Client: The target is a bacterial HD/PDEase domain-containing protein, with this sequence: MITLEQVKNHPDVKVYIKRANDFLGVIGYTEHGERHGNYVARNARNILQELGYDANICELAAIAGYIHDIGNVVSRHSHQEHSAHLAGQFLQELNMPAEDRVLIMSAVGNHDEGTCDIVSPVAAALIIADKSDVHRSRVRSTKEITFDIHDRVNYAVTKSGLQIDVPKRTITLNLDIDKEISDMVEYFEIFTTRMVACRRAAKLLGCTFDVKVNGSP

The starting minibinder is: MSEEEREEIIERLEKILRKLVDRAEEEGSELSEEELEEVLEDSMWMARPMLSFVDALGELSRKEFIDLYAVVVARVFDDEEVKEEIKEEYYSQ

Co-folded model of the target and the binder:
Amino acid sequence: MITLEQVKNHPDVKVYIKRANDFLGVIGYTEHGERHGNYVARNARNILQELGYDANICELAAIAGYIHDIGNVVSRHSHQEHSAHLAGQFLQELNMPAEDRVLIMSAVGNHDEGTCDIVSPVAAALIIADKSDVHRSRVRSTKEITFDIHDRVNYAVTKSGLQIDVPKRTITLNLDIDKEISDMVEYFEIFTTRMVACRRAAKLLGCTFDVKVNGSP
Amino acid sequence: MSEEEREEIIERLEKILRKLVDRAEEEGSELSEEELEEVLEDSMWMARPMLSFVDALGELSRKEFIDLYAVVVARVFDDEEVKEEIKEEYYSQ
Repeated sequence: MITLEQVKNHPDVKVYIKRANDFLGVIGYTEHGERHGNYVARNARNILQELGYDANICELAAIAGYIHDIGNVVSRHSHQEHSAHLAGQFLQELNMPAEDRVLIMSAVGNHDEGTCDIVSPVAAALIIADKSDVHRSRVRSTKEITFDIHDRVNYAVTKSGLQIDVPKRTITLNLDIDKEISDMVEYFEIFTTRMVACRRAAKLLGCTFDVKVNGSP
Repeated sequence: MSEEEREEIIERLEKILRKLVDRAEEEGSELSEEELEEVLEDSMWMARPMLSFVDALGELSRKEFIDLYAVVVARVFDDEEVKEEIKEEYYSQ
């Protein structure tokens, strides 16, 4: 079984993730570096572990989470497609079996844009973990006046976390919010797209999806 | 906003959304029946998280929330006429 640690030790992968994050910064996007990759990896693994998937599938979800944005090294446009192909290349160099590689490639290739196709438990776990990474630490800008809408969404959140209730089969995103949002329409466009994707992903896993804001259902 | 107020708003919005989908099915839509059902489910589901966000941030009246919800749902339906229909149905009662 190829592990996340082996992927991290690949000679090129960390360089690609770092440079992808740097290039996104140049064009004004939020943080997508090693911290984000590790957050998504850890949560994608944990979702499937708590739901009783075997260890190999959980590890594939962690790997998918870590590398899912690596394609931004090529271009922000169609980055999910670039990520899928780069993942296929790096994982083949690590001698990952084709059956496992396709699960990662398809999860990564379908992880973006509003109505994403959720084709497997690995894909579902990736989407929930990725879309739940909302926190002010992702904001690069140091001045509120220069915030774009993604900065405002992240800056409002002081704490975020996923909770899985296995008996009820409920996945809950808990958000603590302490900042006013000046453009509610644009804010909810991004929020809605993300949360609908999470709901559809949770449904594939046999779960409902809830969002709690400051402890309120 | 009280839990009772939240449930009243959600119930009214569900009724309005069901009327819109029923009419779209009867009159013909570019969306299939499955797609209409999916959009209906997504639209009904998101009302509660949106209320929770608005309530946590404060300062939106019920009218302002309904206007905001109508805009968001219109984009889920990919149909700007849905926005005016939701507002008209909500305020006509």

Consultant: Every structure and outcome here comes from prediction, with no binding measured.

Client: Is binding to the target worse or better with D42E?

Consultant: Neither; it is predicted to stay about the same. Asp42, on the binder's second helix, rests against target Val196 and forms salt bridges with Arg199 and Arg200. The longer glutamate keeps only Arg200, which suggests the other contacts are dispensable. The starting design remains the running best.

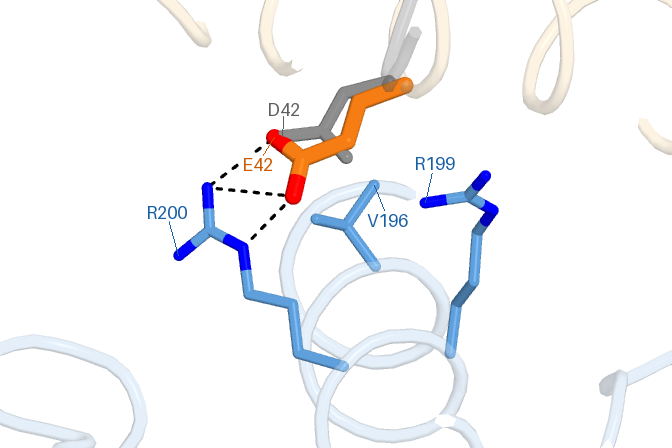
D42E near target Val196, Arg199 and Arg200, with the old side chain gray, the new one orange and target residues blue. The close-ups each come from a single predicted structure, whose polar contacts are dashed; only those that persist from model to model count as bonds in the text.

Client: What happens to binding in the M46Y mutant?

Consultant: It likely drops sharply. Met46, also on the second helix, lies against target Thr192, and with tyrosine the binder cannot be placed reliably. A rigid ring may not fit where flexible methionine does. Met46 stays.

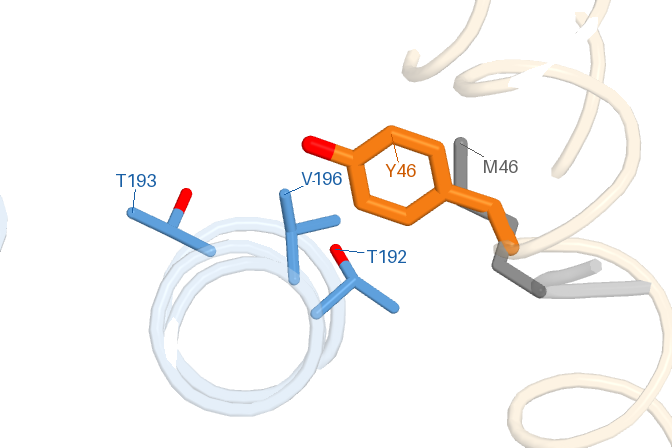
M46Y beside target Thr192, Thr193 and Val196.

Client: Does E38L make a worse binder than the running best?

Consultant: No, it is expected to bind about the same. Glu38, earlier in that helix, pairs with target Arg200. Leucine still touches the arginine but cannot form the salt bridge, so that charge pair seems to add little. The edit is not kept.

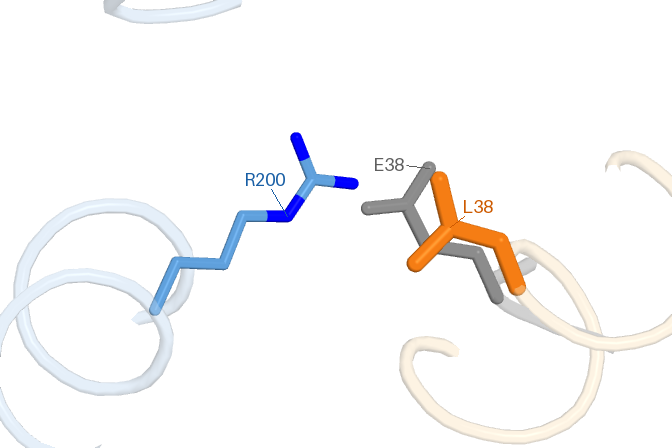
E38L beside target Arg200.

Client: Would M50F strengthen how the binder grips the target?

Consultant: No, it weakens the predicted grip. Methionine and phenylalanine at this second-helix position both meet target Phe188, so the contacts don't explain the loss. The stiffer ring may simply fit less comfortably. Met50 stays.

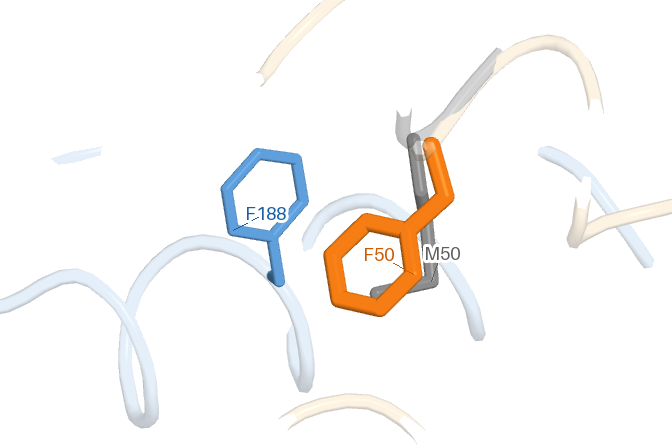
M50F beside target Phe188.

Client: Is D42P something I'd regret ordering, binding-wise?

Consultant: Not really; computed binding is about level. Proline gives up the aspartate's salt bridges to target Arg199 and Arg200 and only grazes Val196. It also tends to strain helices, so this tolerance suggests that an acid here is optional. The running best is unchanged.

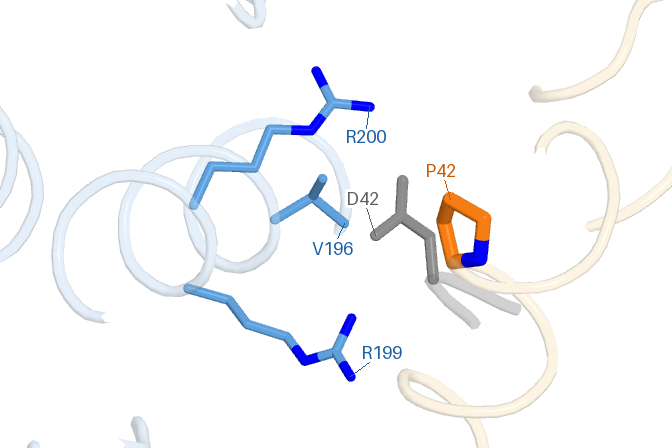
D42P near target Val196, Arg199 and Arg200.

Client: I only have budget for mutants that improve binding. Does F53L/L68K qualify?

Consultant: It doesn't; predicted binding is flat. Binder Phe53, on the second helix, fills a hydrophobic patch of target Leu175, Ile177, Tyr187, Phe188, Phe191 and Val213. Leucine reaches only the aromatic residues, and binder Leu57 loses target Ile181. On the third helix, Lys68 retains the old leucine's contacts with target Val185 and Phe188, perhaps through its hydrocarbon stem, but loses Met184. Neither edit is kept.

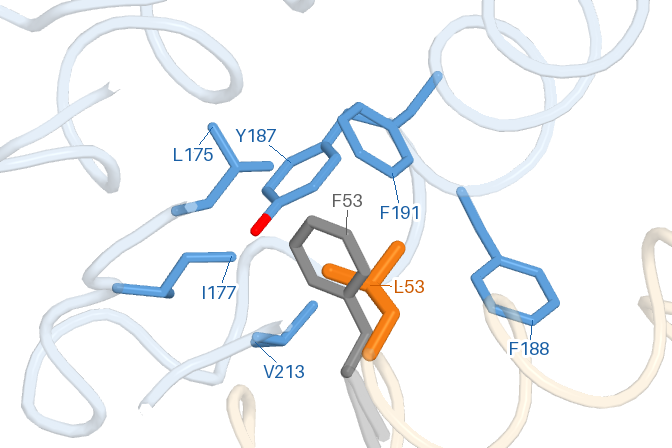
F53L among target Leu175, Ile177, Tyr187, Phe188, Phe191 and Val213.

Client: Is binding worse or better with L68V?

Consultant: Neither, according to the prediction. Like lysine, the shorter valine holds on to target Val185 and Phe188 and lets go of Met184. That last contact therefore appears optional for this position. Leu68 stays.

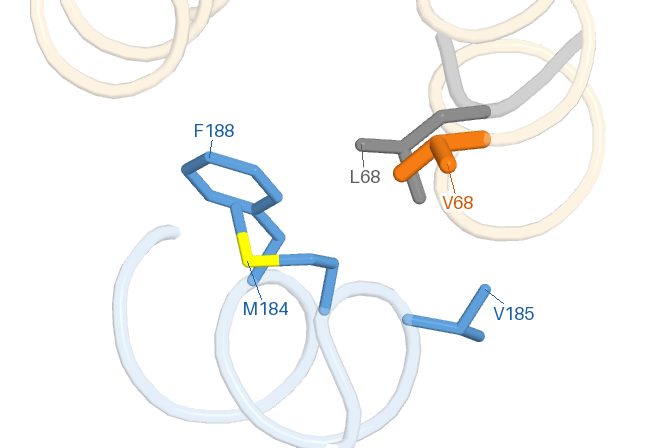
L68V near target Met184, Val185 and Phe188.

Client: What happens to binding in the W45E mutant?

Consultant: It likely falls a long way. Trp45, on the second helix, lies between a target helix, at Met195 and Arg199, and a strand, at Phe209 and Val211, and hydrogen-bonds to the Phe209 backbone. Glutamate yields no dependable bound structure, probably because it puts a charge against a largely hydrophobic surface. It is rejected.

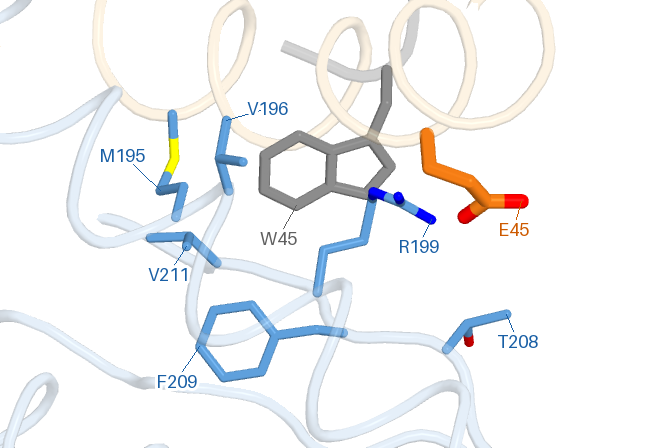
W45E near target Met195, Arg199, Phe209 and Val211.

Client: Is this a worse binder after W45L/V54M than the running best?

Consultant: No, it is predicted to bind better. Leu45 keeps target Met195, Arg199 and Phe209, while giving up Val211 and the tryptophan's hydrogen bond. Further along the helix, Met54 touches target Phe188, as valine did. Binder Glu38 also gains salt bridges to target Arg199 and Lys203. Position 45 seems to need hydrophobic character more than a ring, though neither edit alone can be credited. Both enter the new running best.

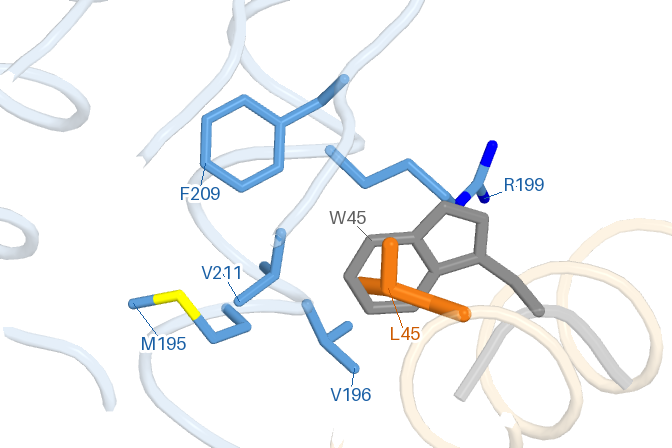
W45L near target Met195, Arg199, Phe209 and Val211.

Client: Would R48M/F53S strengthen the grip?

Consultant: No, the modelled grip is far weaker. In the running best, binder Arg48 only brushes target Pro217, whereas Phe53 nestles against Ile177, Tyr187, Phe188 and Val213. The mutant has no trustworthy placement. Small, polar serine leaving that hydrophobic patch unfilled is the likelier cause, but the edits are not separated. Both are dropped.

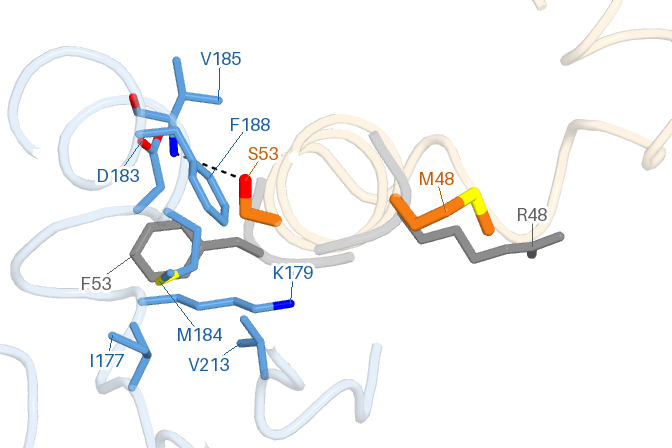
F53S and R48M, with target residues including Ile177, Met184, Phe188 and Val213.

Client: Would I regret ordering F53H?

Consultant: Probably; predicted binding gets worse. Histidine keeps target Val213 and picks up Met184, but loses Ile177, Tyr187 and Phe188. The binder shifts: its Arg12 gains salt bridges to target Asp183 and Glu189, while its Glu41 parts from Arg199. A polar ring appears to be a poor substitute in this greasy patch. Phe53 stays.

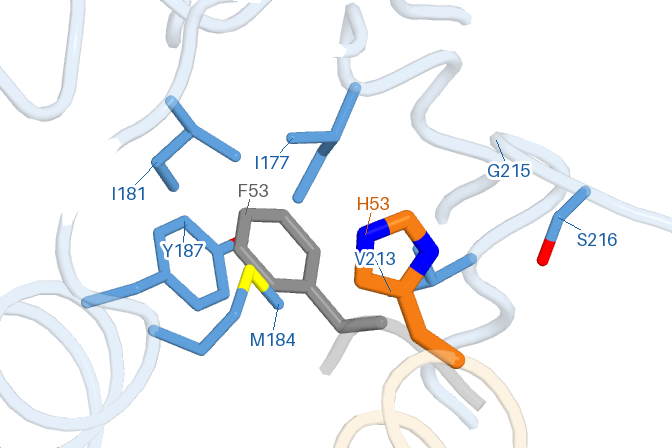
F53H near target Ile177, Met184, Tyr187 and Val213.

Client: Does D22N qualify for my improvements-only budget?

Consultant: It doesn't; computed binding is flat. Position 22 is on the binder's first helix, and neither aspartate nor asparagine makes lasting contact with the target. Removing the charge plausibly goes unnoticed at the interface. The edit is not kept.

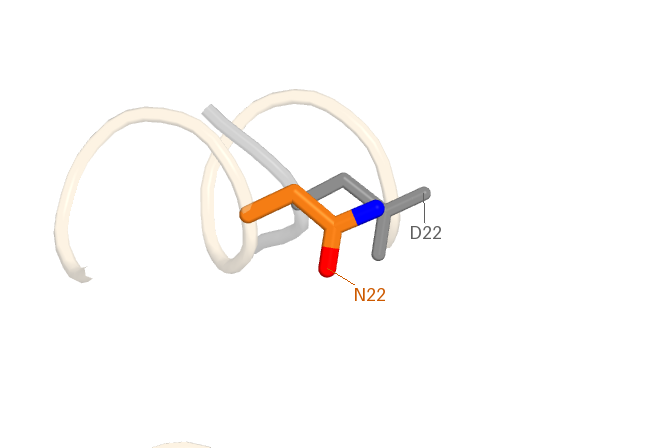
D22N, with no target residue close enough to be drawn.

Client: Is binding worse or better with M46I/S52E?

Consultant: Worse, by prediction. Binder Met46 now reaches target Phe191, Thr192 and Met195, while the shorter, branched isoleucine keeps only Thr192. Position 52, on the same helix, merely skims the target around Val213 as either serine or glutamate. The binder's third helix gains contacts with target Val185 and Glu189 but loses Thr192. Reduced reach at position 46 may be the cost, though the new charge could contribute. Neither edit is kept.

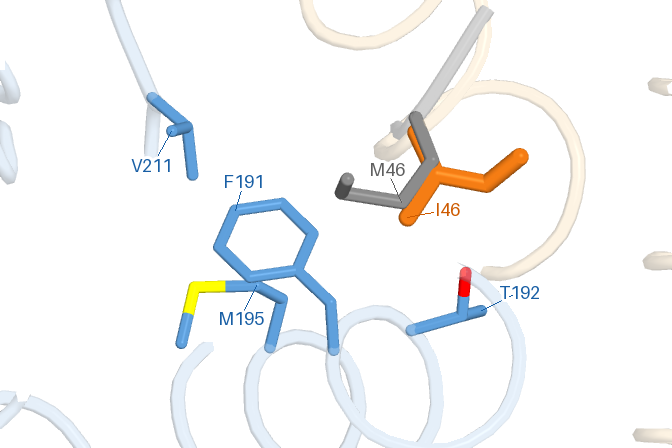
M46I near target Phe191, Thr192, Met195 and Val211.

Client: What happens to binding in the P49V mutant?

Consultant: It likely rises a great deal. Pro49, within the second helix, touches target Val211. Valine keeps that contact and adds Phe188, spanning the target's strand and helix. Binder Ala56 gains target Val213 and Asn214, and Glu41 pairs with Lys203, although Met46 loses Phe191. The gain plausibly comes from a snug hydrophobic fit, and perhaps from restoring the backbone NH that proline lacks. P49V joins the running best.

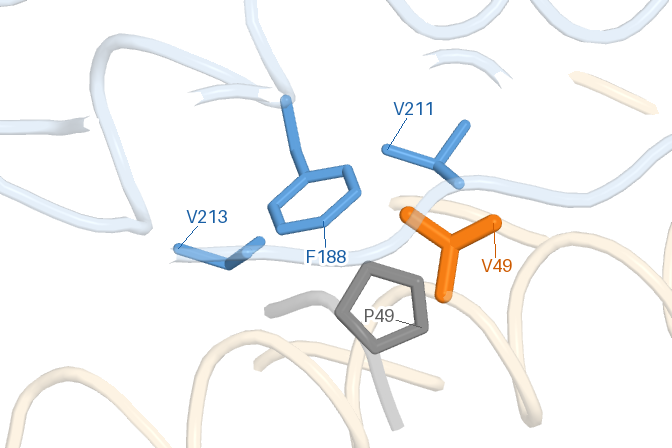
P49V near target Phe188, Val211 and Val213.

Client: Does D42F make a worse binder than the running best?

Consultant: Yes, it is expected to bind far worse. Phenylalanine lies against target Met195, Val196 and Arg199, but the aspartate's salt bridges to Arg199 and Arg200 vanish. Binder Glu41 also loses its pairing with target Arg199 and Lys203. Since proline was tolerated in the starting design, lost charge alone is an unlikely explanation; the bulky ring may disturb the neighboring charge pairs. Asp42 stays.

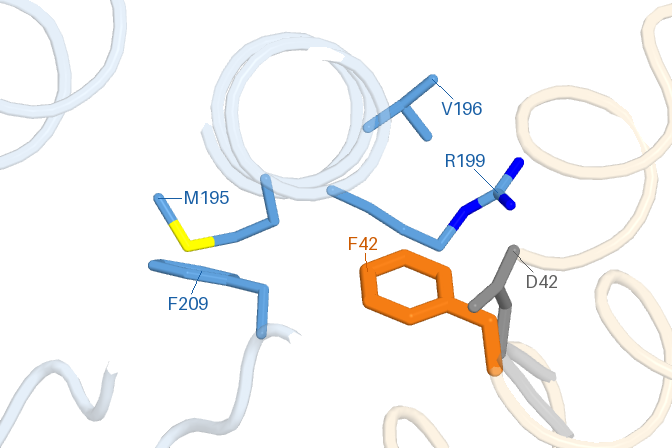
D42F near target Met195, Val196, Arg199 and Phe209, with the old binder laid onto the new pose.

Client: Would M46L/V49Y strengthen the grip?

Consultant: No, it greatly weakens the predicted grip. Leu46 keeps target Thr192 and Met195 but trades Phe188 for Val196. Tyr49 also leaves Phe188, keeping Val211 and reaching Met195 and Phe209, whose backbone it hydrogen-bonds. The binder shifts, bringing its first helix onto the target, and its Glu38 and Glu41 lose salt bridges. Tyrosine may be too large for the space valine fills, but either edit could be responsible. Both are dropped.

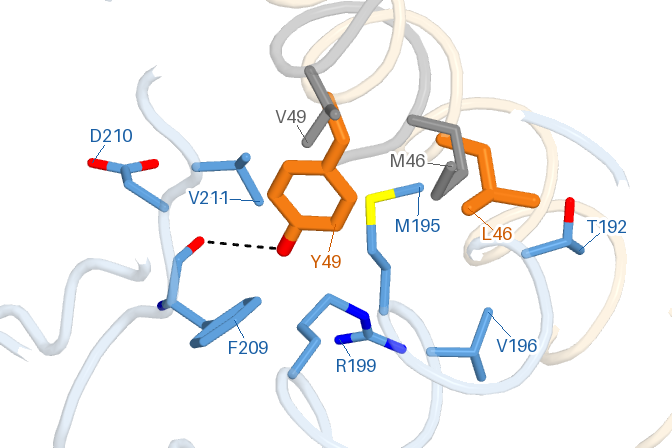
V49Y and M46L near target Thr192, Met195, Val196, Phe209 and Val211.

Client: Is V39L/F53I something I'd regret ordering?

Consultant: Not really; modelled binding is roughly unchanged. Position 39, on the second helix, hardly reaches target Arg200 as valine or leucine. Ile53 keeps target Ile177 and Phe188 and adds Phe191, while losing Met184, Tyr187 and Val213. Binder Met54 gains target Phe188, and Ala56 loses Asn214. As with leucine, a sizeable aliphatic side chain seems adequate at position 53. Neither edit is kept.

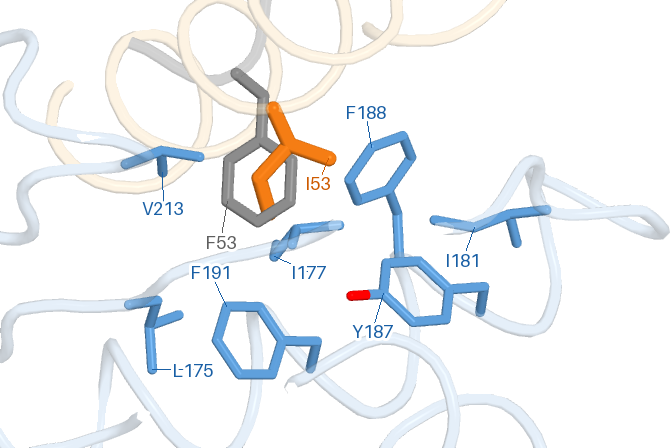
F53I among target residues including Ile177, Tyr187, Phe188, Phe191 and Val213.

Client: Which design comes out best overall?

Consultant: The one carrying W45L/P49V/V54M. It is predicted to bind far better than the start, with a confidently modelled interface. Its sequence is: MSEEEREEIIERLEKILRKLVDRAEEEGSELSEEELEEVLEDSMLMARVMLSFMDALGELSRKEFIDLYAVVVARVFDDEEVKEEIKEEYYSQ

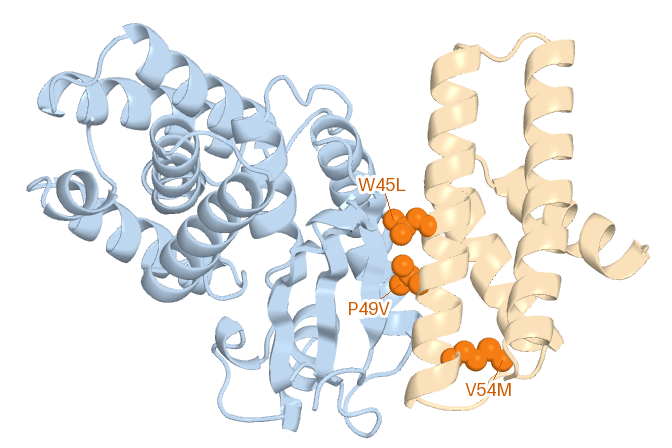
The final complex, with the target pale blue, the binder pale orange and side chains that differ from the start as orange spheres.

Client: What does this target want from a binder?

Consultant: The predictions favor a helix laying hydrophobic side chains between the target's helical face, around Phe188, Thr192 and Met195, and its strand residues Ile177, Phe209, Val211 and Val213. Binder positions 45, 46, 49, 50 and 53 carry that interface. They favor leucine at 45, introduced together with Met54, and compact valine at 49, the clearest single gain. Flexible methionine is preferred at 46 and 50. Position 53 wants a substantial hydrophobe: phenylalanine, with leucine and isoleucine holding level in paired edits.

At the edge, binder Glu38, Glu41 and Asp42 face target Arg199, Arg200 and Lys203. Acids suit that basic patch, although those at 38 and 42 were individually replaceable in the starting design. On the third helix, Leu68 and Val72 cover more of the target's helical face, and position 68 tolerates some variation.

The predictions argue against glutamate at 45, polar residues at 53, and aromatic rings at 42, 46 and 50. Tyrosine at 49 is also suspect, though it appeared only alongside another edit.